# Fitting a minibinder to the mixed charges of RsmD

A protein surface that mixes acids and bases poses an awkward problem, because a side chain that reaches for an opposite charge can easily land beside a like one. The site studied here, on the 16S rRNA methyltransferase RsmD from Thermotogae, was such a surface, with aspartates and arginines scattered among small polar residues. Its partner was a helical, arginine-rich minibinder of 64 residues.

Target sequence: MMLTITGGRFKGRHVRTLSSHKTRYTPALARRAFFDMIDITGRTFLDLFAGSGIMSLEALSRQASLAVPVEVSRSACSVIKSNRDSLGIASDEIRIVCTDFRRALKSFATSSQSFDVIFADPPFEKGFFSDLVKNFGKFVDYLRDSLIVIETSGEYLAEFTTCLESSDFVLTRNKSYSGVNLVFLEVRRDET

Starting binder: MREYSPEAKAKIRARIRRLLRRAEEVVRSYADVGDPEELGRRLMEDPRWRRLMGRIAHAARLLQ

Co-folded model of the target and the binder:
Amino acid sequence: MMLTITGGRFKGRHVRTLSSHKTRYTPALARRAFFDMIDITGRTFLDLFAGSGIMSLEALSRQASLAVPVEVSRSACSVIKSNRDSLGIASDEIRIVCTDFRRALKSFATSSQSFDVIFADPPFEKGFFSDLVKNFGKFVDYLRDSLIVIETSGEYLAEFTTCLESSDFVLTRNKSYSGVNLVFLEVRRDET
Amino acid sequence: MREYSPEAKAKIRARIRRLLRRAEEVVRSYADVGDPEELGRRLMEDPRWRRLMGRIAHAARLLQ
């Protein structure tokens, strides 16, 4: 199965994905809208649930300085590497991290590696957004300096927003495209 | 390393200026520290300062 890059230097190029019935990916309209809202030029981009790497490839197509796709599946990581090579992306433009997002976050926070933009597209499963918010809560100071965008759906939006009410994070924007929601987060301001 | 257009470089320079202004705000949060040596030590241990300096350095490399 192929996805098409929606803009930038790789616009119109086809990239490989895993089997569509086993892997969800961000719809083209939502990808385009994301990068219309966020000027990624010269910025560092972290994708915590990268899948085929399509969002990282879109970011690099639009001149992100570094993309870091995080993906736990070895087969998905192999696809990301294949797409990197097919597009001629240099090794200093992309760092593929093949591990669980919790481990990756801990590693980045302890090494002081920061990102301008953090994207998370977790599996649409009951309880997962609660787990995501809990894990983000472990790294509030680290995450404060990044623009954070979460992909969810109308079905899981209520679960997600309920989890945010008791967290250190607040929803600042919520935009719907092709049946998914792009939810922008900020760290809650200190009351002192 | 990709080459950035003059327009993209201007955006990167503007971003560096904004990062430098945020770094100045961090320094101002230590206004009660008069000793420059102690200020330097506190800044080097401040995660906000370290992350800002890292971002500035990364962005500056893009202009070379």

Every structure and binding outcome below was predicted by computer, and none was measured. Each mutant carried one change to the binder and was compared with the baseline, the best design up to that point.

## Helix 3 near the target's Asp116

Arg55Met replaced a helix 3 arginine that formed a salt bridge with the target's Asp116 and a hydrogen bond to the backbone of Asp145. The model suggested that affinity stayed about where it was, so the starting design remained the baseline. Methionine lost the polar contacts but packed against Asp116, which implied that a long, flexible chain could serve here without a charge.

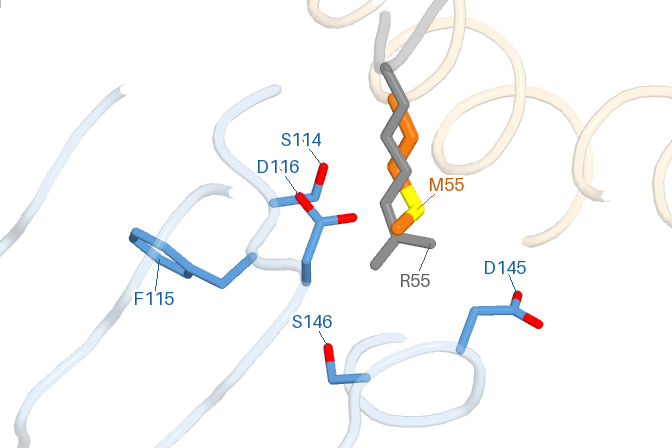
Arg55Met near the target's Asp116 and Asp145, with the old side chain in gray, the new one in orange and target residues in blue. Each close-up shows one of several predicted models, with close polar atoms joined by dashes; the discussion ignores those that don't recur across predictions.

Arg55His put a ring in place of the same salt-bridging arginine. All told, this mutant was predicted to bind far more weakly, and it was dropped. The model could not place it on the target with confidence. Histidine, shorter and stiffer than arginine or methionine, may have been unable to fill the same space.

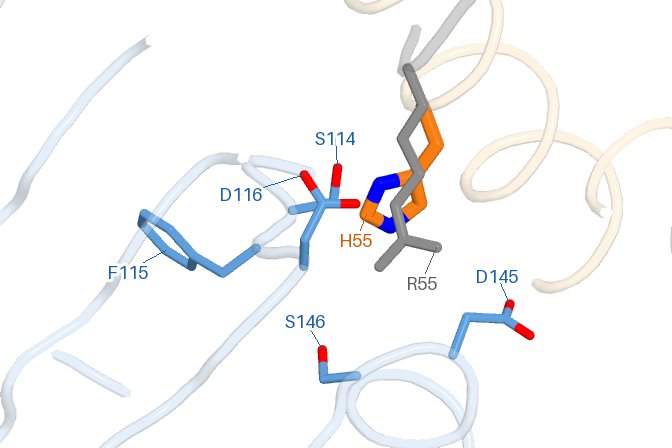
Arg55His beside the target's Ser114, Phe115, Asp116 and Asp145.

## The target-facing side of helix 1

Ala8Ser added a hydroxyl to a helix 1 residue that only grazed the target's Thr41. With this change, predicted affinity held roughly steady, and the baseline stood. Serine was just as marginal a neighbor to Thr41, and its hydroxyl apparently found no useful partner.

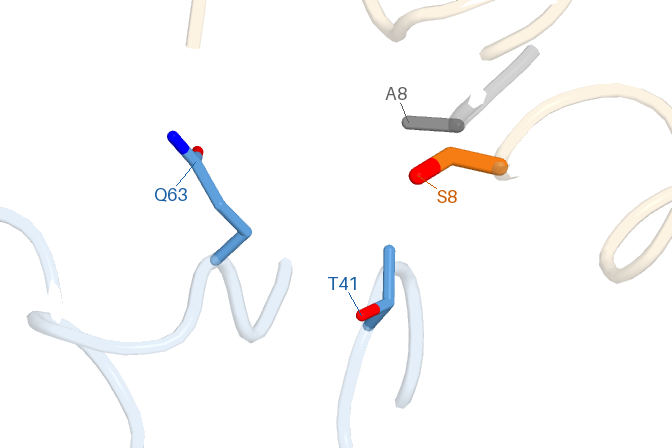
Ala8Ser near the target's Thr41 and Gln63.

One turn along, Ile12His altered a residue in faint contact with the target's Gly42. In the presence of histidine, modelled binding appeared greatly diminished, and the mutant was discarded. No reliable bound arrangement emerged. So slight a contact hardly explained the loss, though a polar ring may have fitted badly where a branched hydrocarbon had been.

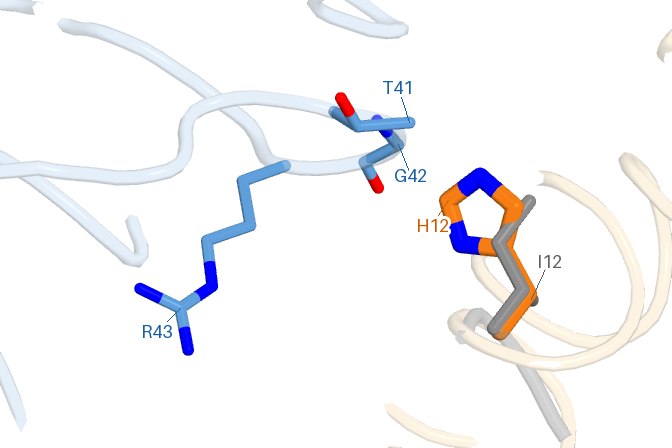
Ile12His superimposed on the baseline's pose, beside the target's Thr41, Gly42 and Arg43.

Arg18Trp exchanged a helix 1 arginine that sat close to a like charge, the target's Arg43. The model suggested higher affinity than before, and this mutant became the baseline. Tryptophan itself only brushed Asp145. Elsewhere, the binder's Lys11 now packed on Asp39 and its Arg15 and Arg55 on Asp116, while Arg22 lost a salt bridge to Asp145. Relief of the repulsion may have helped, along with a broad ring that let the neighbors settle differently.

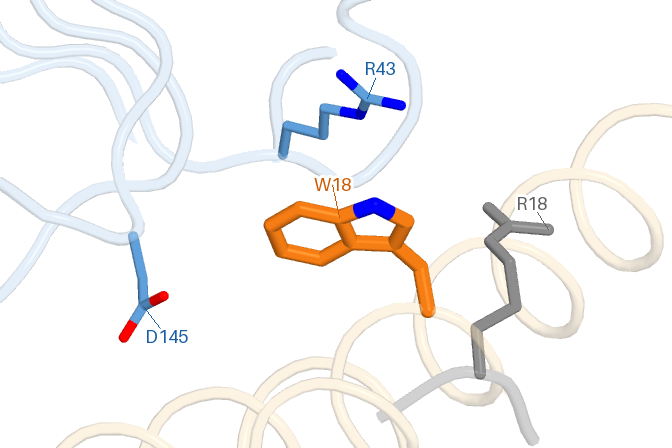
Arg18Trp with the target's Arg43 and Asp145.

## The binder's loops and the end of helix 3

Arg2Glu reversed a charge in the N-terminal loop. In the starting design, this arginine had formed a salt bridge with the target's Glu93, packed on Gln63 and hydrogen-bonded to the backbone of Ala64, though it also lay near Arg9. Overall, the mutant was predicted to bind more weakly and was not kept. Glutamate retained only a glancing contact with Gln63, and Glu93 plausibly repelled it.

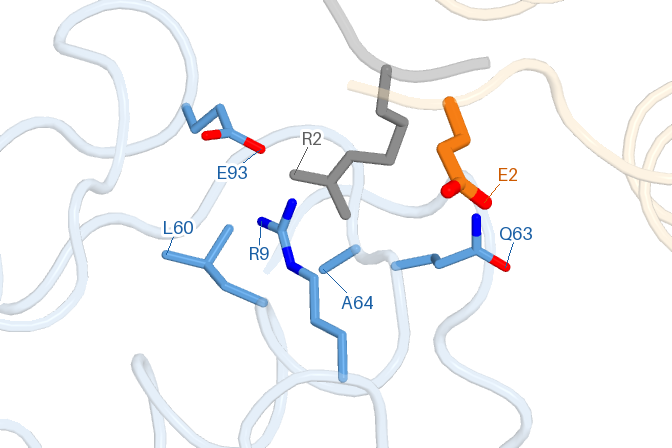
Arg2Glu among the target's Arg9, Gln63, Ala64 and Glu93.

Asp32Glu lengthened an acidic loop residue that had no lasting contact with the target. With glutamate there, computed affinity stayed about the same, as did the baseline. The longer side chain made no steady contact either, presumably because it was still out of reach.

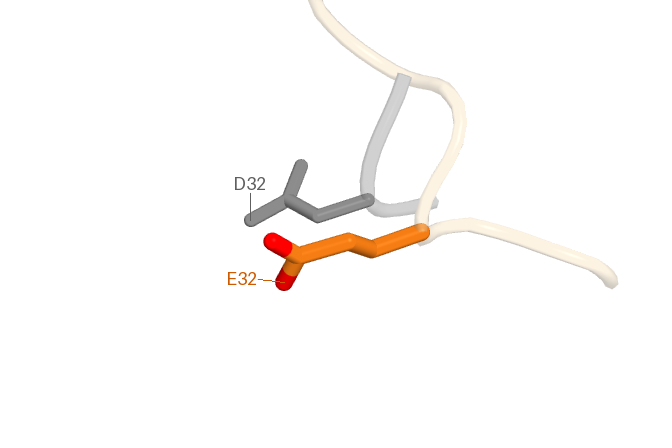
Asp32Glu, with no target residue close enough to be drawn.

Leu62Glu placed an acid near the end of helix 3, where leucine packed on the target's Gly42 and Ser65. In its presence, predicted binding appeared sharply reduced, and leucine stayed. The model found no convincing complex. Pressing a carboxylate against this uncharged patch would probably have stripped away its water without offering a countercharge.

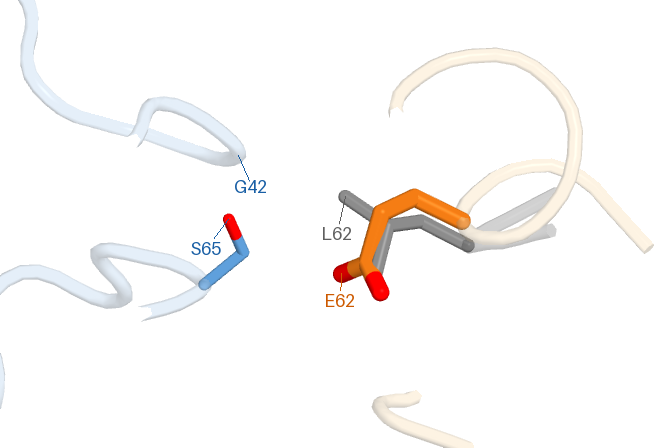
Leu62Glu beside the target's Gly42 and Ser65.

Arg2Tyr returned to the loop arginine that paired with the target's Glu93 and lay against Gln63. The model put affinity at about its previous level, so arginine was retained. Tyrosine made no persistent contact at all. The arginine's interactions therefore looked dispensable, and the earlier penalty for glutamate more likely came from the added negative charge.

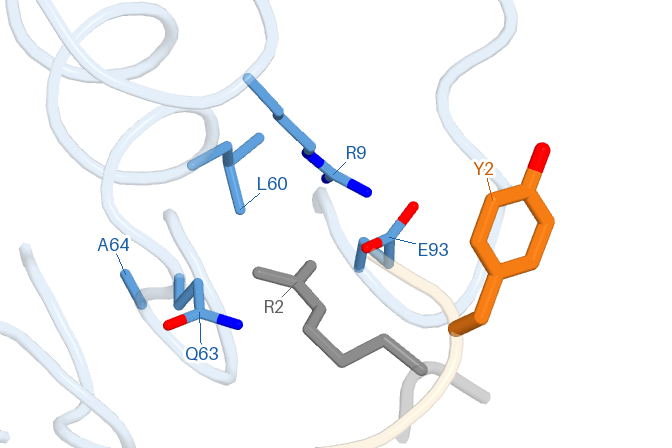
Arg2Tyr among the target's Arg9, Gln63, Ala64 and Glu93.

Tyr4Met removed an aromatic residue from the same loop, one that packed on the target's Thr41, Gly42 and Gln63 and hydrogen-bonded to the Gln63 backbone. All told, the mutant was expected to bind much more weakly, and it was set aside. Its position on the target became uncertain. Methionine offered neither a flat ring nor a hydroxyl, and either could have mattered.

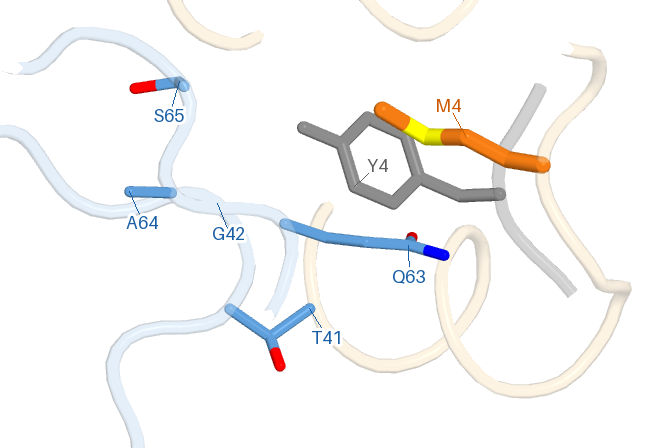
Tyr4Met near the target's Thr41, Gly42 and Gln63.

## Around the target's Asp141 to Asp145

Arg51Lys kept the positive charge at a helix 3 position that packed on the target's Ser112, Ser114 and Tyr142 and hydrogen-bonded to the backbone of Asp141. With lysine, predicted affinity rose greatly, and this mutant became the baseline, carrying Trp18 with it.

Lysine preserved the packing, hydrogen-bonded to the backbone of Arg144 instead, and gained a salt bridge with Asp145. The binder's Trp18 and Arg22 also packed on Asp145, and its Arg48 on Asp141. The compact ammonium group seemed to reach a partner that arginine's broad, flat tip had missed.

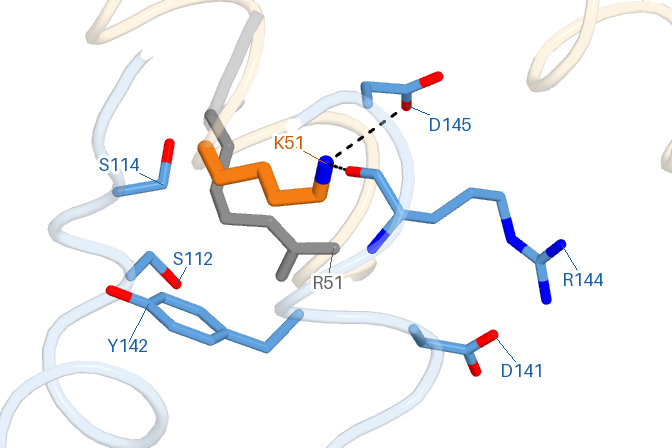
Arg51Lys among the target's Ser112, Ser114, Asp141, Tyr142, Arg144 and Asp145.

Ser29Lys added a charge far along helix 1, where serine had no stable contact with the target. In the presence of lysine, modelled binding appeared essentially unaffected, and the baseline held. Lys29 stayed clear of the target too. The binder's Arg48 shifted from Asp141 toward Arg144 and Asp145, and Trp18 and Lys51 lost some packing, evidently to little net effect.

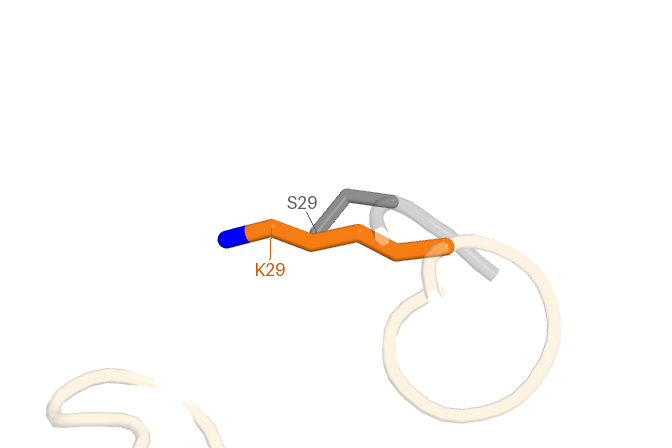
Ser29Lys, with no target residue near enough to show.

## Helix 1, from the target's Asp39 to Asp145

Arg15Ala cut back a helix 1 side chain with mixed contacts. It formed a salt bridge with the target's Asp116 and a hydrogen bond to the Gly42 backbone, but also packed against the like-charged Arg43. The model suggested lower affinity, and the change was rejected. Alanine scarcely reached Arg43 and offered Asp116 nothing, so the lost polar contacts probably outweighed any relief from repulsion.

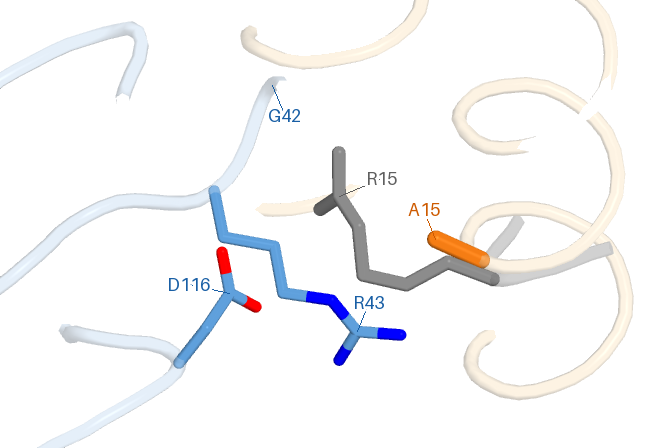
Arg15Ala with the target's Gly42, Arg43 and Asp116.

Lys11Arg swapped one base for another at a helix 1 position that packed on the target's Asp39 and formed a salt bridge with it. On balance, the mutant was predicted to bind about as well, and lysine stayed. Arginine reproduced both interactions, which suggested that either long, positive side chain would do.

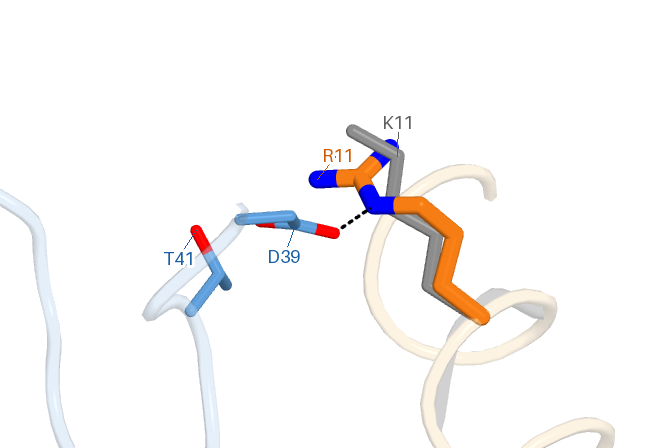
Lys11Arg beside the target's Asp39 and Thr41.

Arg22Glu reversed the charge of a helix 1 residue that packed on the target's Asp145. With glutamate, computed affinity fell steeply, and the baseline was unchanged. The model gave no trustworthy placement for the mutant. A new acid probably repelled Asp145, which was also the salt-bridge partner of the binder's Lys51.

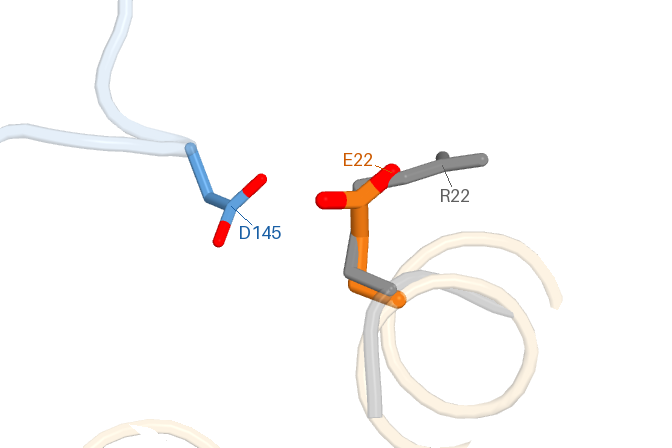
Arg22Glu superimposed on the baseline's pose, next to the target's Asp145.

Trp18Leu put a smaller hydrophobic residue in place of the ring that lay against the target's Asp145. In the presence of leucine, predicted binding appeared much weaker, so tryptophan was kept. Leucine made no consistent contact. The binder's Lys51 lost its salt bridge to Asp145 while Arg22 regained one, and Arg48 left Asp141. Since leucine was also uncharged, tryptophan's advantage over arginine probably involved its size and shape as well.

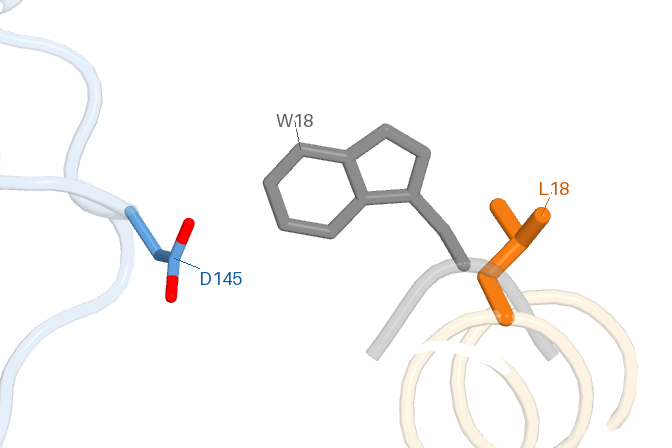
Trp18Leu next to the target's Asp145.

Lys11Thr shortened and neutralized the residue that paired with the target's Asp39. The model suggested that affinity ended up lower, and the mutant went no further. Threonine hardly reached Asp39, and the binder's Lys51 lost its packing on Tyr142. Taken with the tolerance for arginine, this pointed to a need for reach and positive charge at position 11.

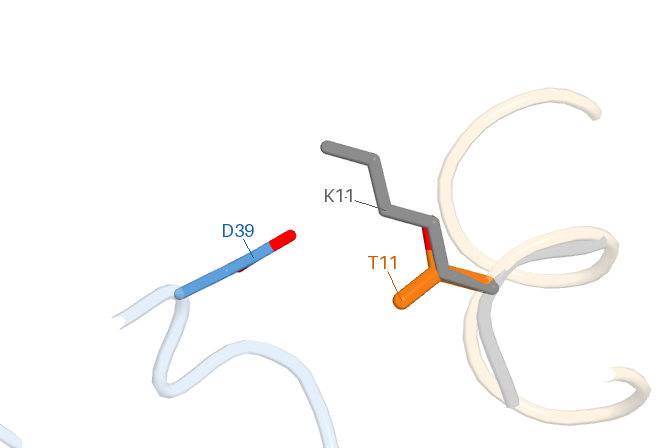
Lys11Thr next to the target's Asp39.

Arg15Asn put a short, neutral amide in place of the arginine that bridged to the target's Asp116 while crowding Arg43. All told, this mutant was predicted to bind more strongly, and it became the baseline. Asparagine hydrogen-bonded to Asp116, while the binder's Lys11 gained packing on Thr41 and Arg2 a hydrogen bond to the Ala64 backbone. Asparagine seemed to shed the repulsion from Arg43 while still engaging Asp116, which alanine could not do.

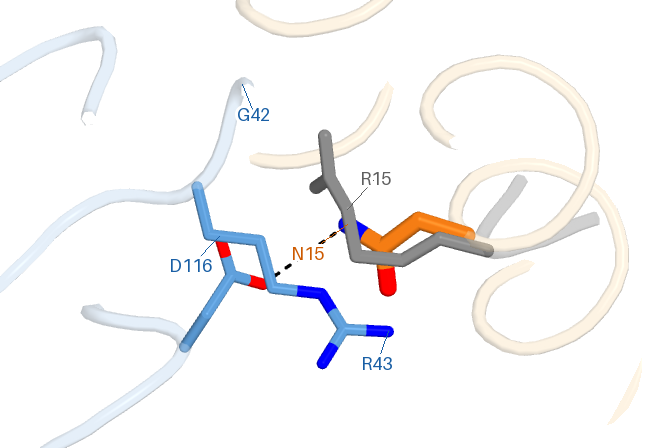
Arg15Asn with the target's Gly42, Arg43 and Asp116.

## The interface as a whole

The best design combined Arg15Asn, Arg18Trp and Arg51Lys. It was predicted to bind far better than the starting design, and its interface was modelled with confidence.

Final binder: MREYSPEAKAKIRANIRWLLRRAEEVVRSYADVGDPEELGRRLMEDPRWRKLMGRIAHAARLLQ

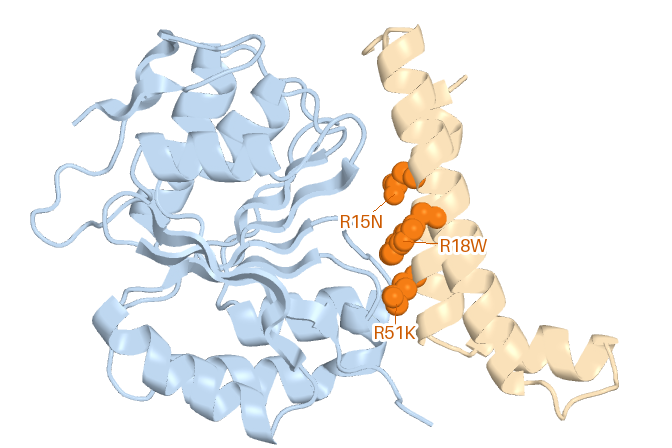
The final complex, with the target in pale blue, the binder in pale orange and the side chains that differ from the start as orange spheres.

Around the target's Asp145, the predictions favored lysine at binder position 51 for a salt bridge, supported by the large ring of Trp18 and by Arg22. Near Asp116, they favored a neutral hydrogen-bonding residue at 15, which avoided a like charge beside the target's Arg43, and a long, flexible arginine or methionine at 55. The target's Asp39 was best matched by lysine or arginine at 11.

The uncharged patch around the target's Gly42 and Ser65 suited the binder's aromatic Tyr4 and aliphatic Ile12 and Leu62. His58 also hydrogen-bonded to Ser65, but was never varied. Positions 8, 29 and 32 tolerated the changes tried, and position 2 accepted tyrosine.

The predictions argued against acids at 2, 22 and 62, histidine at 12 and 55, and methionine at 4. They also disfavored side chains that fell short of their partners, as threonine did at 11, alanine at 15 and leucine at 18.